The target is the TGS domain of the ribosome-binding ATPase YchF from Buchnera aphidicola subsp. Baizongia pistaciae.

Target sequence: NLITFFTAGKKEVHAWTTTNNLFIFQSVKCIHTDLSKGFIRAQVISYDDFIKYKGEKRSKELGKIRIEGKRYVICDGDIIHVLY

Starting minibinder: MNVSNLSEEDRKRLVERILRRHARRAVAIYRRRAAKSPVSERELAEIKKKAIAAAYREFAEYGVSEDDRLYLAVLLHDKIHLLFEELDQ

A model of the two together, with the target as the first chain:
């Protein structure tokens, strides 16, 4: 009943485990509680698209990046970039 | 050493070797914990999390791009997940 999502920065990648069926603003508490409070939007790439197109750059070029609001429910394997 | 100085074949071999090493380490950790008690879903997730973080850093040391490192880290996570499922059977 747990799902995994991924975040990455210059120096690190993180796999985050969170409860299924939570809204994204709740799920990002596992990263940092301030992200939940100040959440506005996130960039999302599905796992399937990310693997199929072999990365974030190619996924963006092919229009597979979505912008989701605070009530989005994270899917297992999502690649997420929180926007401020 | 930087991957840009390697042939495409040598780069592929290096990447494959790094991925295999981190997957083997994750399996070894799993086996040691499983010998003591059943491994929870949360513990499995922590093993995978640590493995991909280590691989991501190692790829950076070889000059692998951020985009490629992210892709390889996600592939490694998936590979380890599948290996754990096989061992659970």
């Amino acid at each position: 009943n747990l799902i995994t999502f991924f975040t990455a920065g210059k120096k690190e990648v993180h796999a985050w485990t969170t409860t299924n069926n939570l809204f994204i603003f709740q799920s990002v508490k596992c990263i940092h509680t301030d992200l939940s409070k100040g959440f506005i939007r996130a960039q999302v790439i599905s796992y399937d698209d990310f693997i199929k197109y072999k990365g974030e750059k190619r996924s963006k070029e092919l229009g597979k990046i979505r912008i989701e609001g605070k009530r989005y429910v994270i899917c297992d394997g999502d690649i997420i970039h929180v926007l401020y | 050493m930087n991957v840009s100085n390697l042939s495409e074949e040598d780069r592929k071999r290096l990447v494959e070797r790094i991925l295999r090493r981190h997957a083997r380490r994750a399996v070894a950790i799993y086996r040691r914990r499983a010998a003591k008690s059943p491994v929870s879903e949360r513990e499995l997730a922590e093993i995978k999390k640590k493995a991909i973080a280590a691989a991501y850093r190692e790829f950076a040391e070889y000059g692998v791009s951020e985009d490629d490192r992210l892709y390889l880290a996600v592939l490694l996570h998936d590979k380890i997940h599948l290996l754990f499922e096989e061992l659970d059977q």

All structures and binding outcomes here are computed predictions, with no experiments behind them.

## Trial 1

Do E41L, D67N and L70N push the starting binder's predicted affinity up or down? Neither direction, it seems.

Binder N67 removes a negative charge near target E56, and N70 hydrogen-bonds to E56 but gives up packing against target F50. Binder L41 only grazes target L2. The gains and losses may cancel. The starting design remains the parent sequence, the best so far and the basis for new edits.

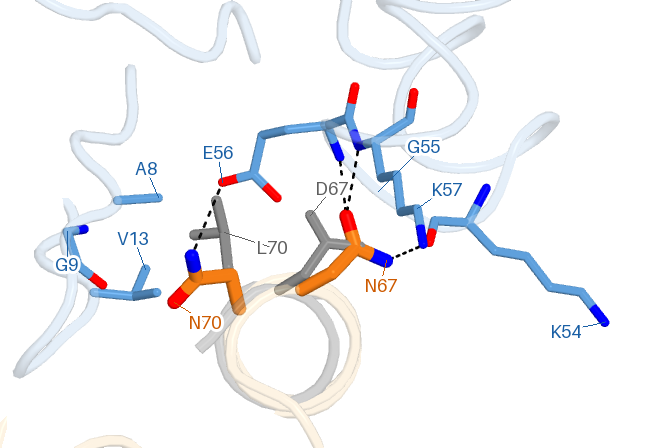
D67N and L70N, with old side chains gray, new ones orange, and target residues including A8, E56 and K57 blue. In every panel, a dashed line is a polar contact in that particular model; only those that persist from model to model count as bonds in the text.

## Trial 2

Does the K49Y, R69E variant outperform the parent sequence in predicted binding? No, it underperforms badly.

Binder K49 brushes target H14, A15 and W16, while R69 hydrogen-bonds to the backbone of target K10. The variant has no reliable placement. Tyrosine may crowd the strand, and glutamate cannot donate arginine's hydrogen bond, so either edit could be responsible. Both are dropped.

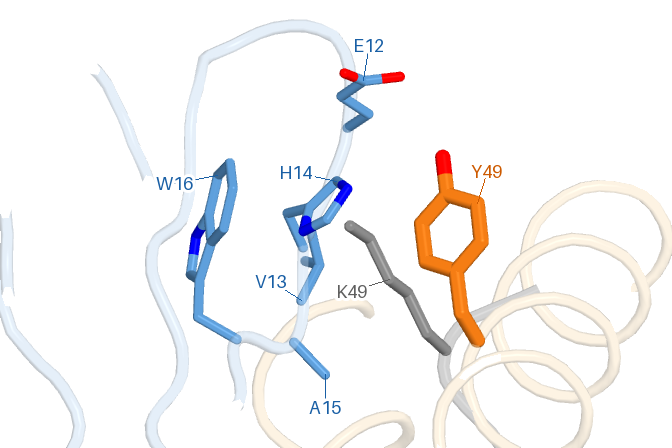
K49Y beside target H14, A15 and W16.

## Trial 3

With E66T, Y71N and H77N, is the binder expected to hold the target more tightly? No, far less tightly.

In the parent sequence, Y71 lies against target F50, I51, K54 and G55, and H77 against target T4 and F6. Replacing both rings with small polar side chains probably strips away useful packing, though the variant's placement is too uncertain to tell. The parent sequence stands.

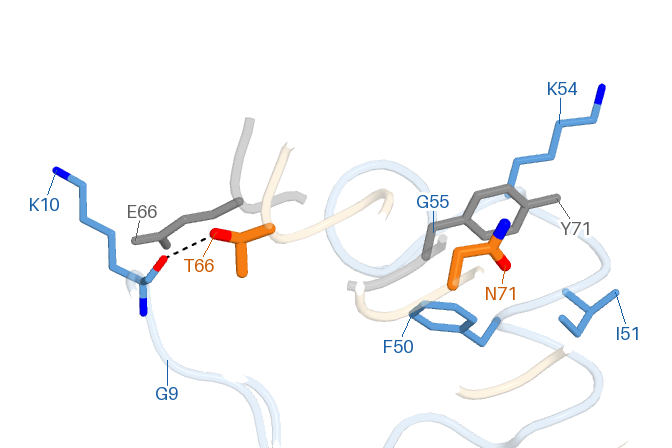
Y71N and E66T with target G9, K10, F50 and I51.

## Trial 4

Which way do H22Y, I52M and L70Y move the predicted affinity? Up.

Binder Y70 keeps leucine's contacts with target A8 and F50, adds F6, T7, V13 and I79, and hydrogen-bonds to the F6 backbone. A ring plausibly suits this largely nonpolar patch. Binder M52 keeps isoleucine's partners, and Y22 has no lasting target contact. No edit can be credited alone, and all three enter the parent sequence.

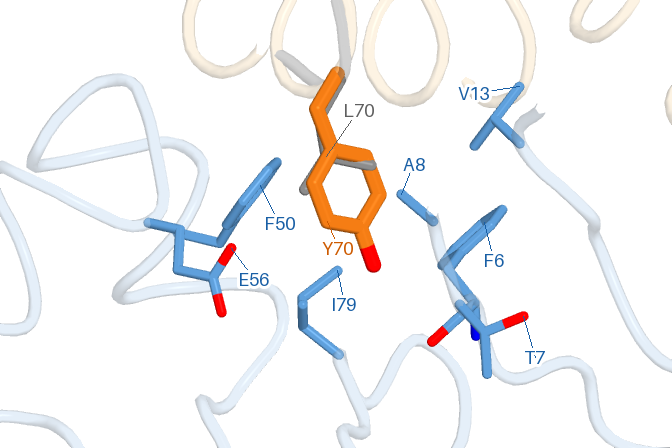
L70Y among target F6, A8, V13, F50 and I79.

## Trial 5

Does the M52V, Y70L variant beat the parent sequence in modelled binding? No, they perform alike.

Both smaller side chains lose contact with target F6, while binder A45, A73 and H77 gain contacts with target T17, V13 and T4, respectively. These may compensate, and the ring at position 70 appears dispensable. The parent sequence keeps M52 and Y70.

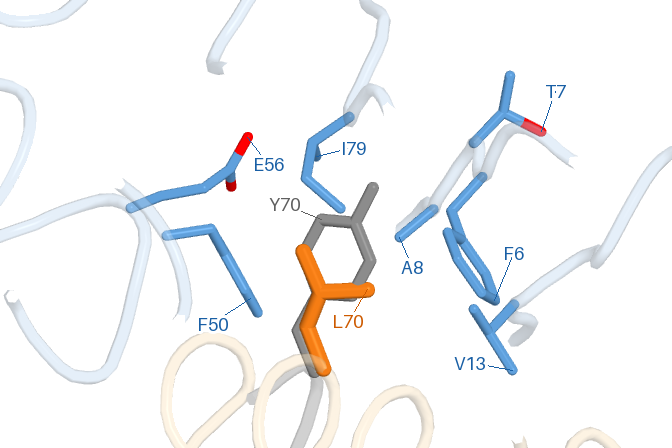
Y70L with target F6, A8, F50 and E56.

## Trial 6

Is the E16Q, K49A, E66Q variant predicted to bind more tightly than the parent sequence? Yes, more tightly.

Binder Q66 trades contact with target K10 for a hydrogen bond to the backbone of target G9. K49A removes a long, charged side chain beside target H14 and A15, which may ease the fit. Binder Q16 makes no steady contact. Their contributions cannot be separated, and all three are carried forward.

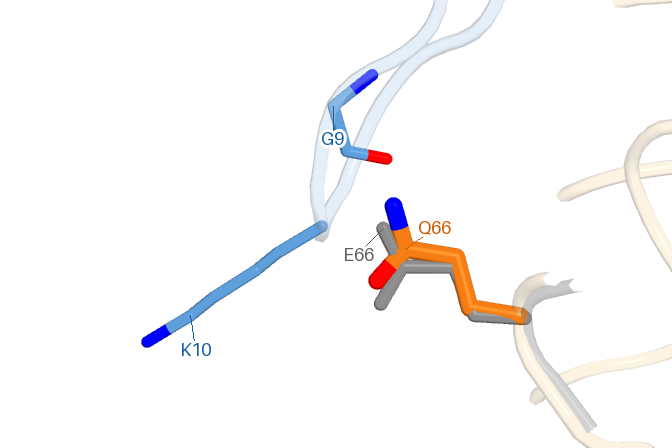
E66Q beside target G9 and K10.

## Trial 7

Do E41Y, A49M and Y71E raise or lower the computed affinity? They lower it sharply.

No dependable complex emerges. Y71E puts a charge where a ring covers nonpolar target F50 and I51, a likely penalty. The other edits add bulk near target L2 and A15 and may share the blame. None is kept.

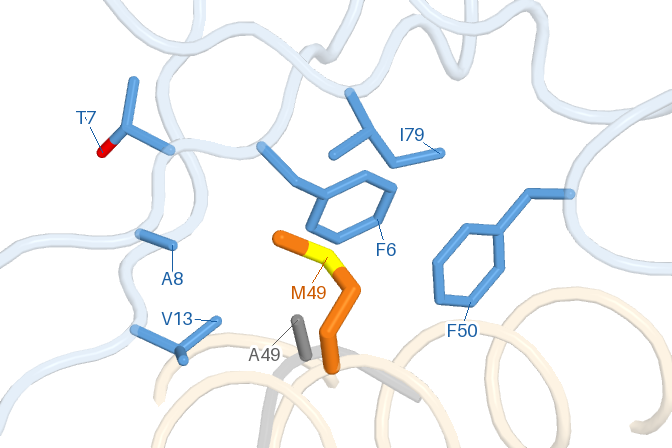
A49M, with the old binder laid onto the new pose, and target F6, V13 and F50.

## Trial 8

Does the D68E, Y70L, E85A variant outperform the parent sequence in predicted binding? No, they are about level.

Binder positions 68 and 85 make no steady target contact. L70 loses tyrosine's hydrogen bond and wider reach but still meets target A8 and F50, so leucine again seems sufficient. The parent sequence is unchanged.

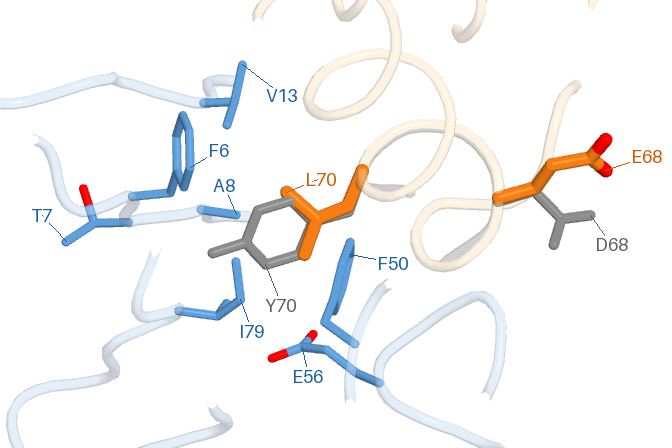
Y70L and D68E with target A8, F50 and E56.

## Trial 9

Do R42M, Q66E and K79E make the modelled binding tighter? No, it is about as tight.

Binder M42 keeps contact with target L2 and adds T17, while binder D67 and D68 form salt bridges with target R58. Binder E66 loses the hydrogen bond to target G9. The new contacts bring no net gain, and the edits are set aside.

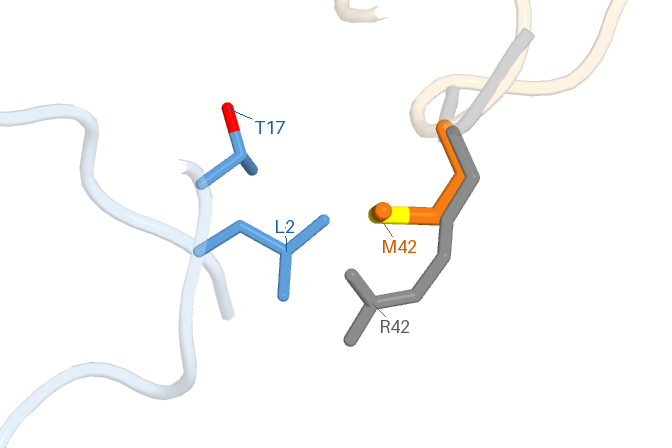
R42M beside target L2 and T17.

## Trial 10

Would you expect A49Q, Y70L and D78A to push affinity up or down? The prediction is down.

Binder Q49 gains hydrogen bonds to the backbone of target V13 and A15, while L70 and A78 lose those to target F6 and Y47. Since Y70L is tolerated in earlier trials, suspicion falls on the other edits or the combination. Glutamine may be costly to accommodate against the strand, but the contacts do not settle this. The parent sequence stays.

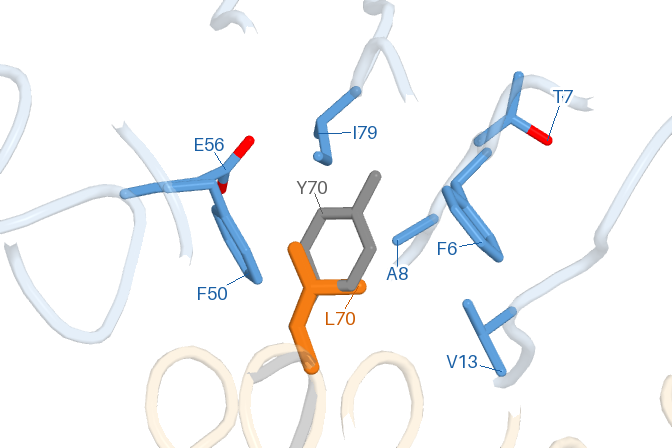
Y70L among target F6, A8, V13 and F50.

## Trial 11

Does the R25K, F59M, Q66E variant surpass the parent sequence in computed binding? No, they perform alike.

Binder positions 25 and 59 have no lasting target contact. E66 rests against target K10 instead of bonding to target G9, which suggests that this hydrogen bond matters little. Nothing is carried forward.

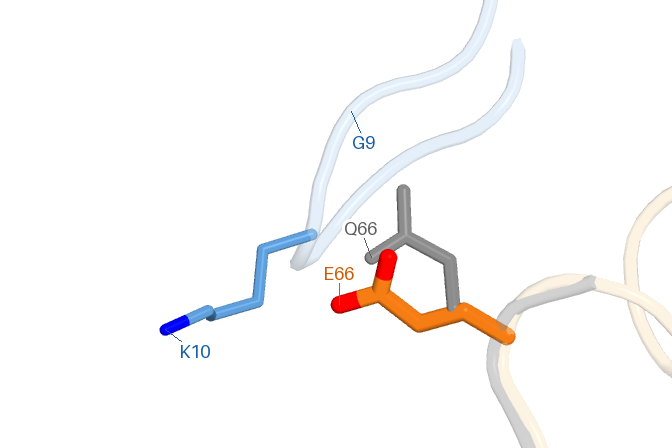
Q66E next to target G9 and K10.

## Trial 12

Is the R25K, Y70D variant predicted to bind more tightly? No, much less tightly.

Binder D70 only skims target A8, V13 and F50, and binder Y56 loses its hydrogen bond to target G9. R25K is tolerated in trial 11, so Y70D is the likely cause: it puts a short, charged side chain in a nonpolar patch near the like charge of target E56. Both edits are discarded.

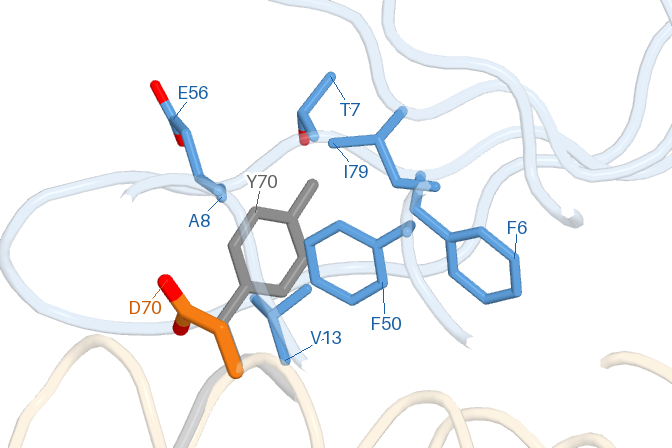
Y70D with target A8, V13, F50 and E56.

## Trial 13

Do R42M, F59M and Y70F send the predicted affinity up or down? Neither, apparently.

Binder M42 again reaches target T17. F70 keeps all of tyrosine's packing partners but lacks the hydroxyl for bonding to the backbone of target F6. Nonpolar contact therefore seems to matter more here than that bond. The parent sequence is retained.

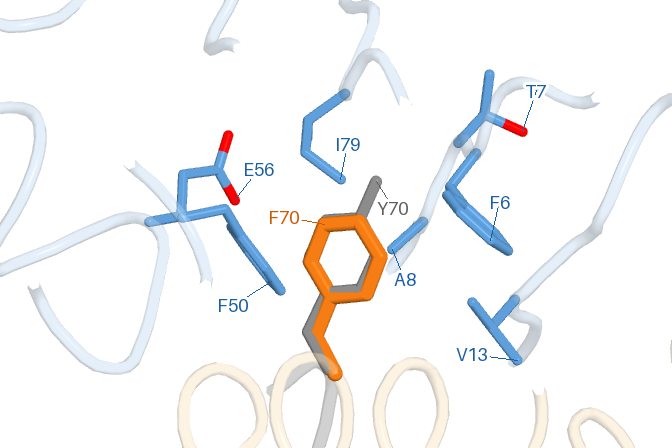
Y70F among target F6, T7, F50 and I79.

## Trial 14

Does the L44K, D78G variant outperform the parent sequence in modelled binding? Yes, slightly.

Binder G78 gives up aspartate's hydrogen bond and most of its contact with target Y47. K44 has no steady target contact, though neighbouring A45 now meets target T17. The contacts do not clearly explain the gain, but the Y47 bond seems unnecessary. Both edits join the parent sequence.

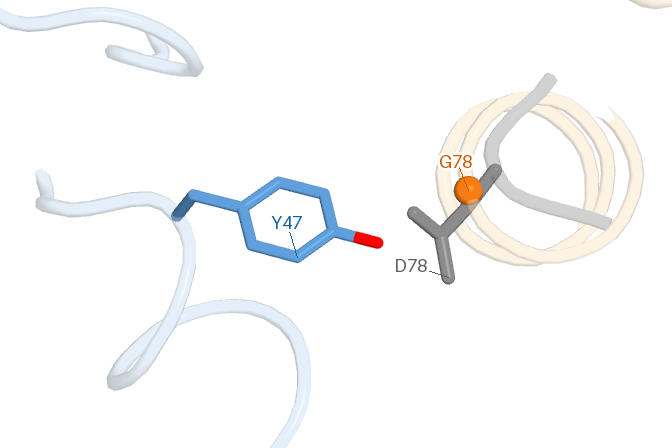
D78G beside target Y47.

## Trial 15

With M52I and Q66E, is binding expected to be tighter? No, about as tight as before.

Binder I52 holds on to target F6 and V13 but loses A15, and E66 loses the bond to target G9. Binder A73 and H77 pick up target V13 and T4, perhaps compensating. Neither edit is adopted.

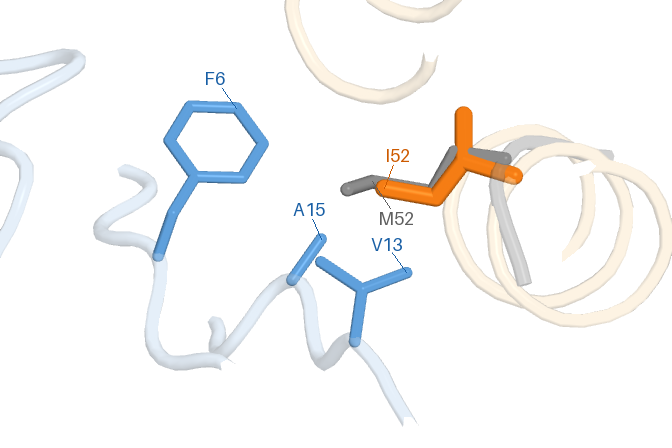
M52I against target F6, V13 and A15.

## Trial 16

Which way do M52L, A73I and V74W shift the predicted affinity? Far down.

In the parent sequence, V74 nestles among target F6, Y47 and F50, while A73 lightly touches target V13. Larger side chains may pry the surfaces apart, although M52L could contribute and the variant cannot be placed reliably. The parent sequence stands.

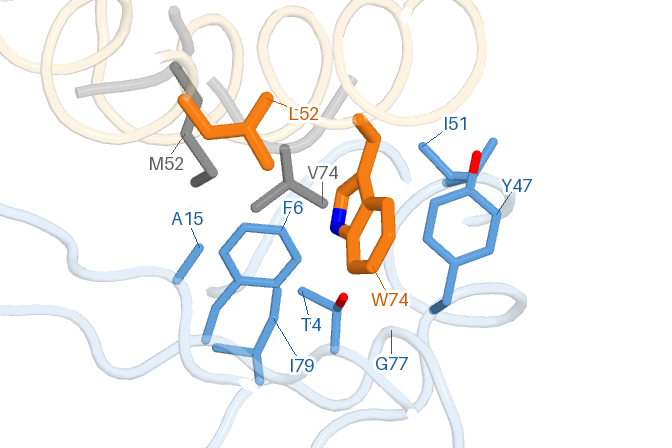
V74W and M52L with target F6, A15, Y47 and I79.

## What this target wants

The best design comes from trial 14. It carries E16Q, H22Y, L44K, K49A, I52M, E66Q, L70Y and D78G, and is predicted to bind far better than the start, with a confidently modelled interface.

Final sequence: MNVSNLSEEDRKRLVQRILRRYARRAVAIYRRRAAKSPVSEREKAEIKAKAMAAAYREFAEYGVSQDDRYYLAVLLHGKIHLLFEELDQ

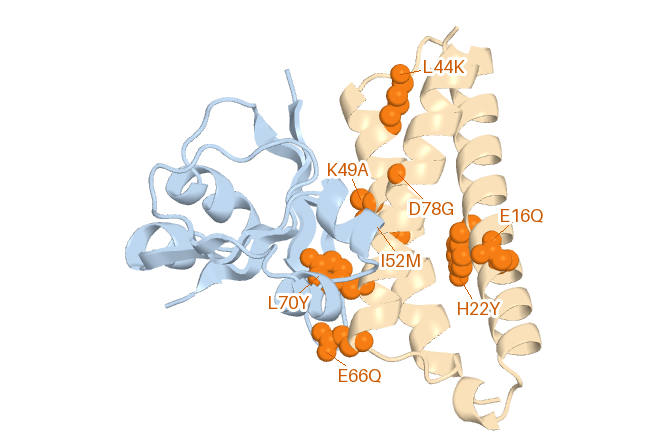
The final complex, with the target pale blue, the binder pale orange, and side chains that differ from the start as orange spheres.

The predictions favor nonpolar coverage of target F6, A8, V13 and F50 by the binder's second and third helices. Binder position 70 accepts tyrosine, phenylalanine or leucine, and position 52 accepts methionine, isoleucine or valine. The favored designs also keep aromatic Y71 against the target helix and compact V74 among the target's rings, and the best has a small alanine at 49, although the evidence for these comes from combined edits.

Around this core, binder Y56, D67 and R69 hydrogen-bond to the target backbone, while the bonds from positions 66, 70 and 78 appear optional. The predictions argue against aspartate at 70 and, less directly, against small polar or acidic residues at 71, charge reversal at 69, and added bulk at 49, 73 or 74.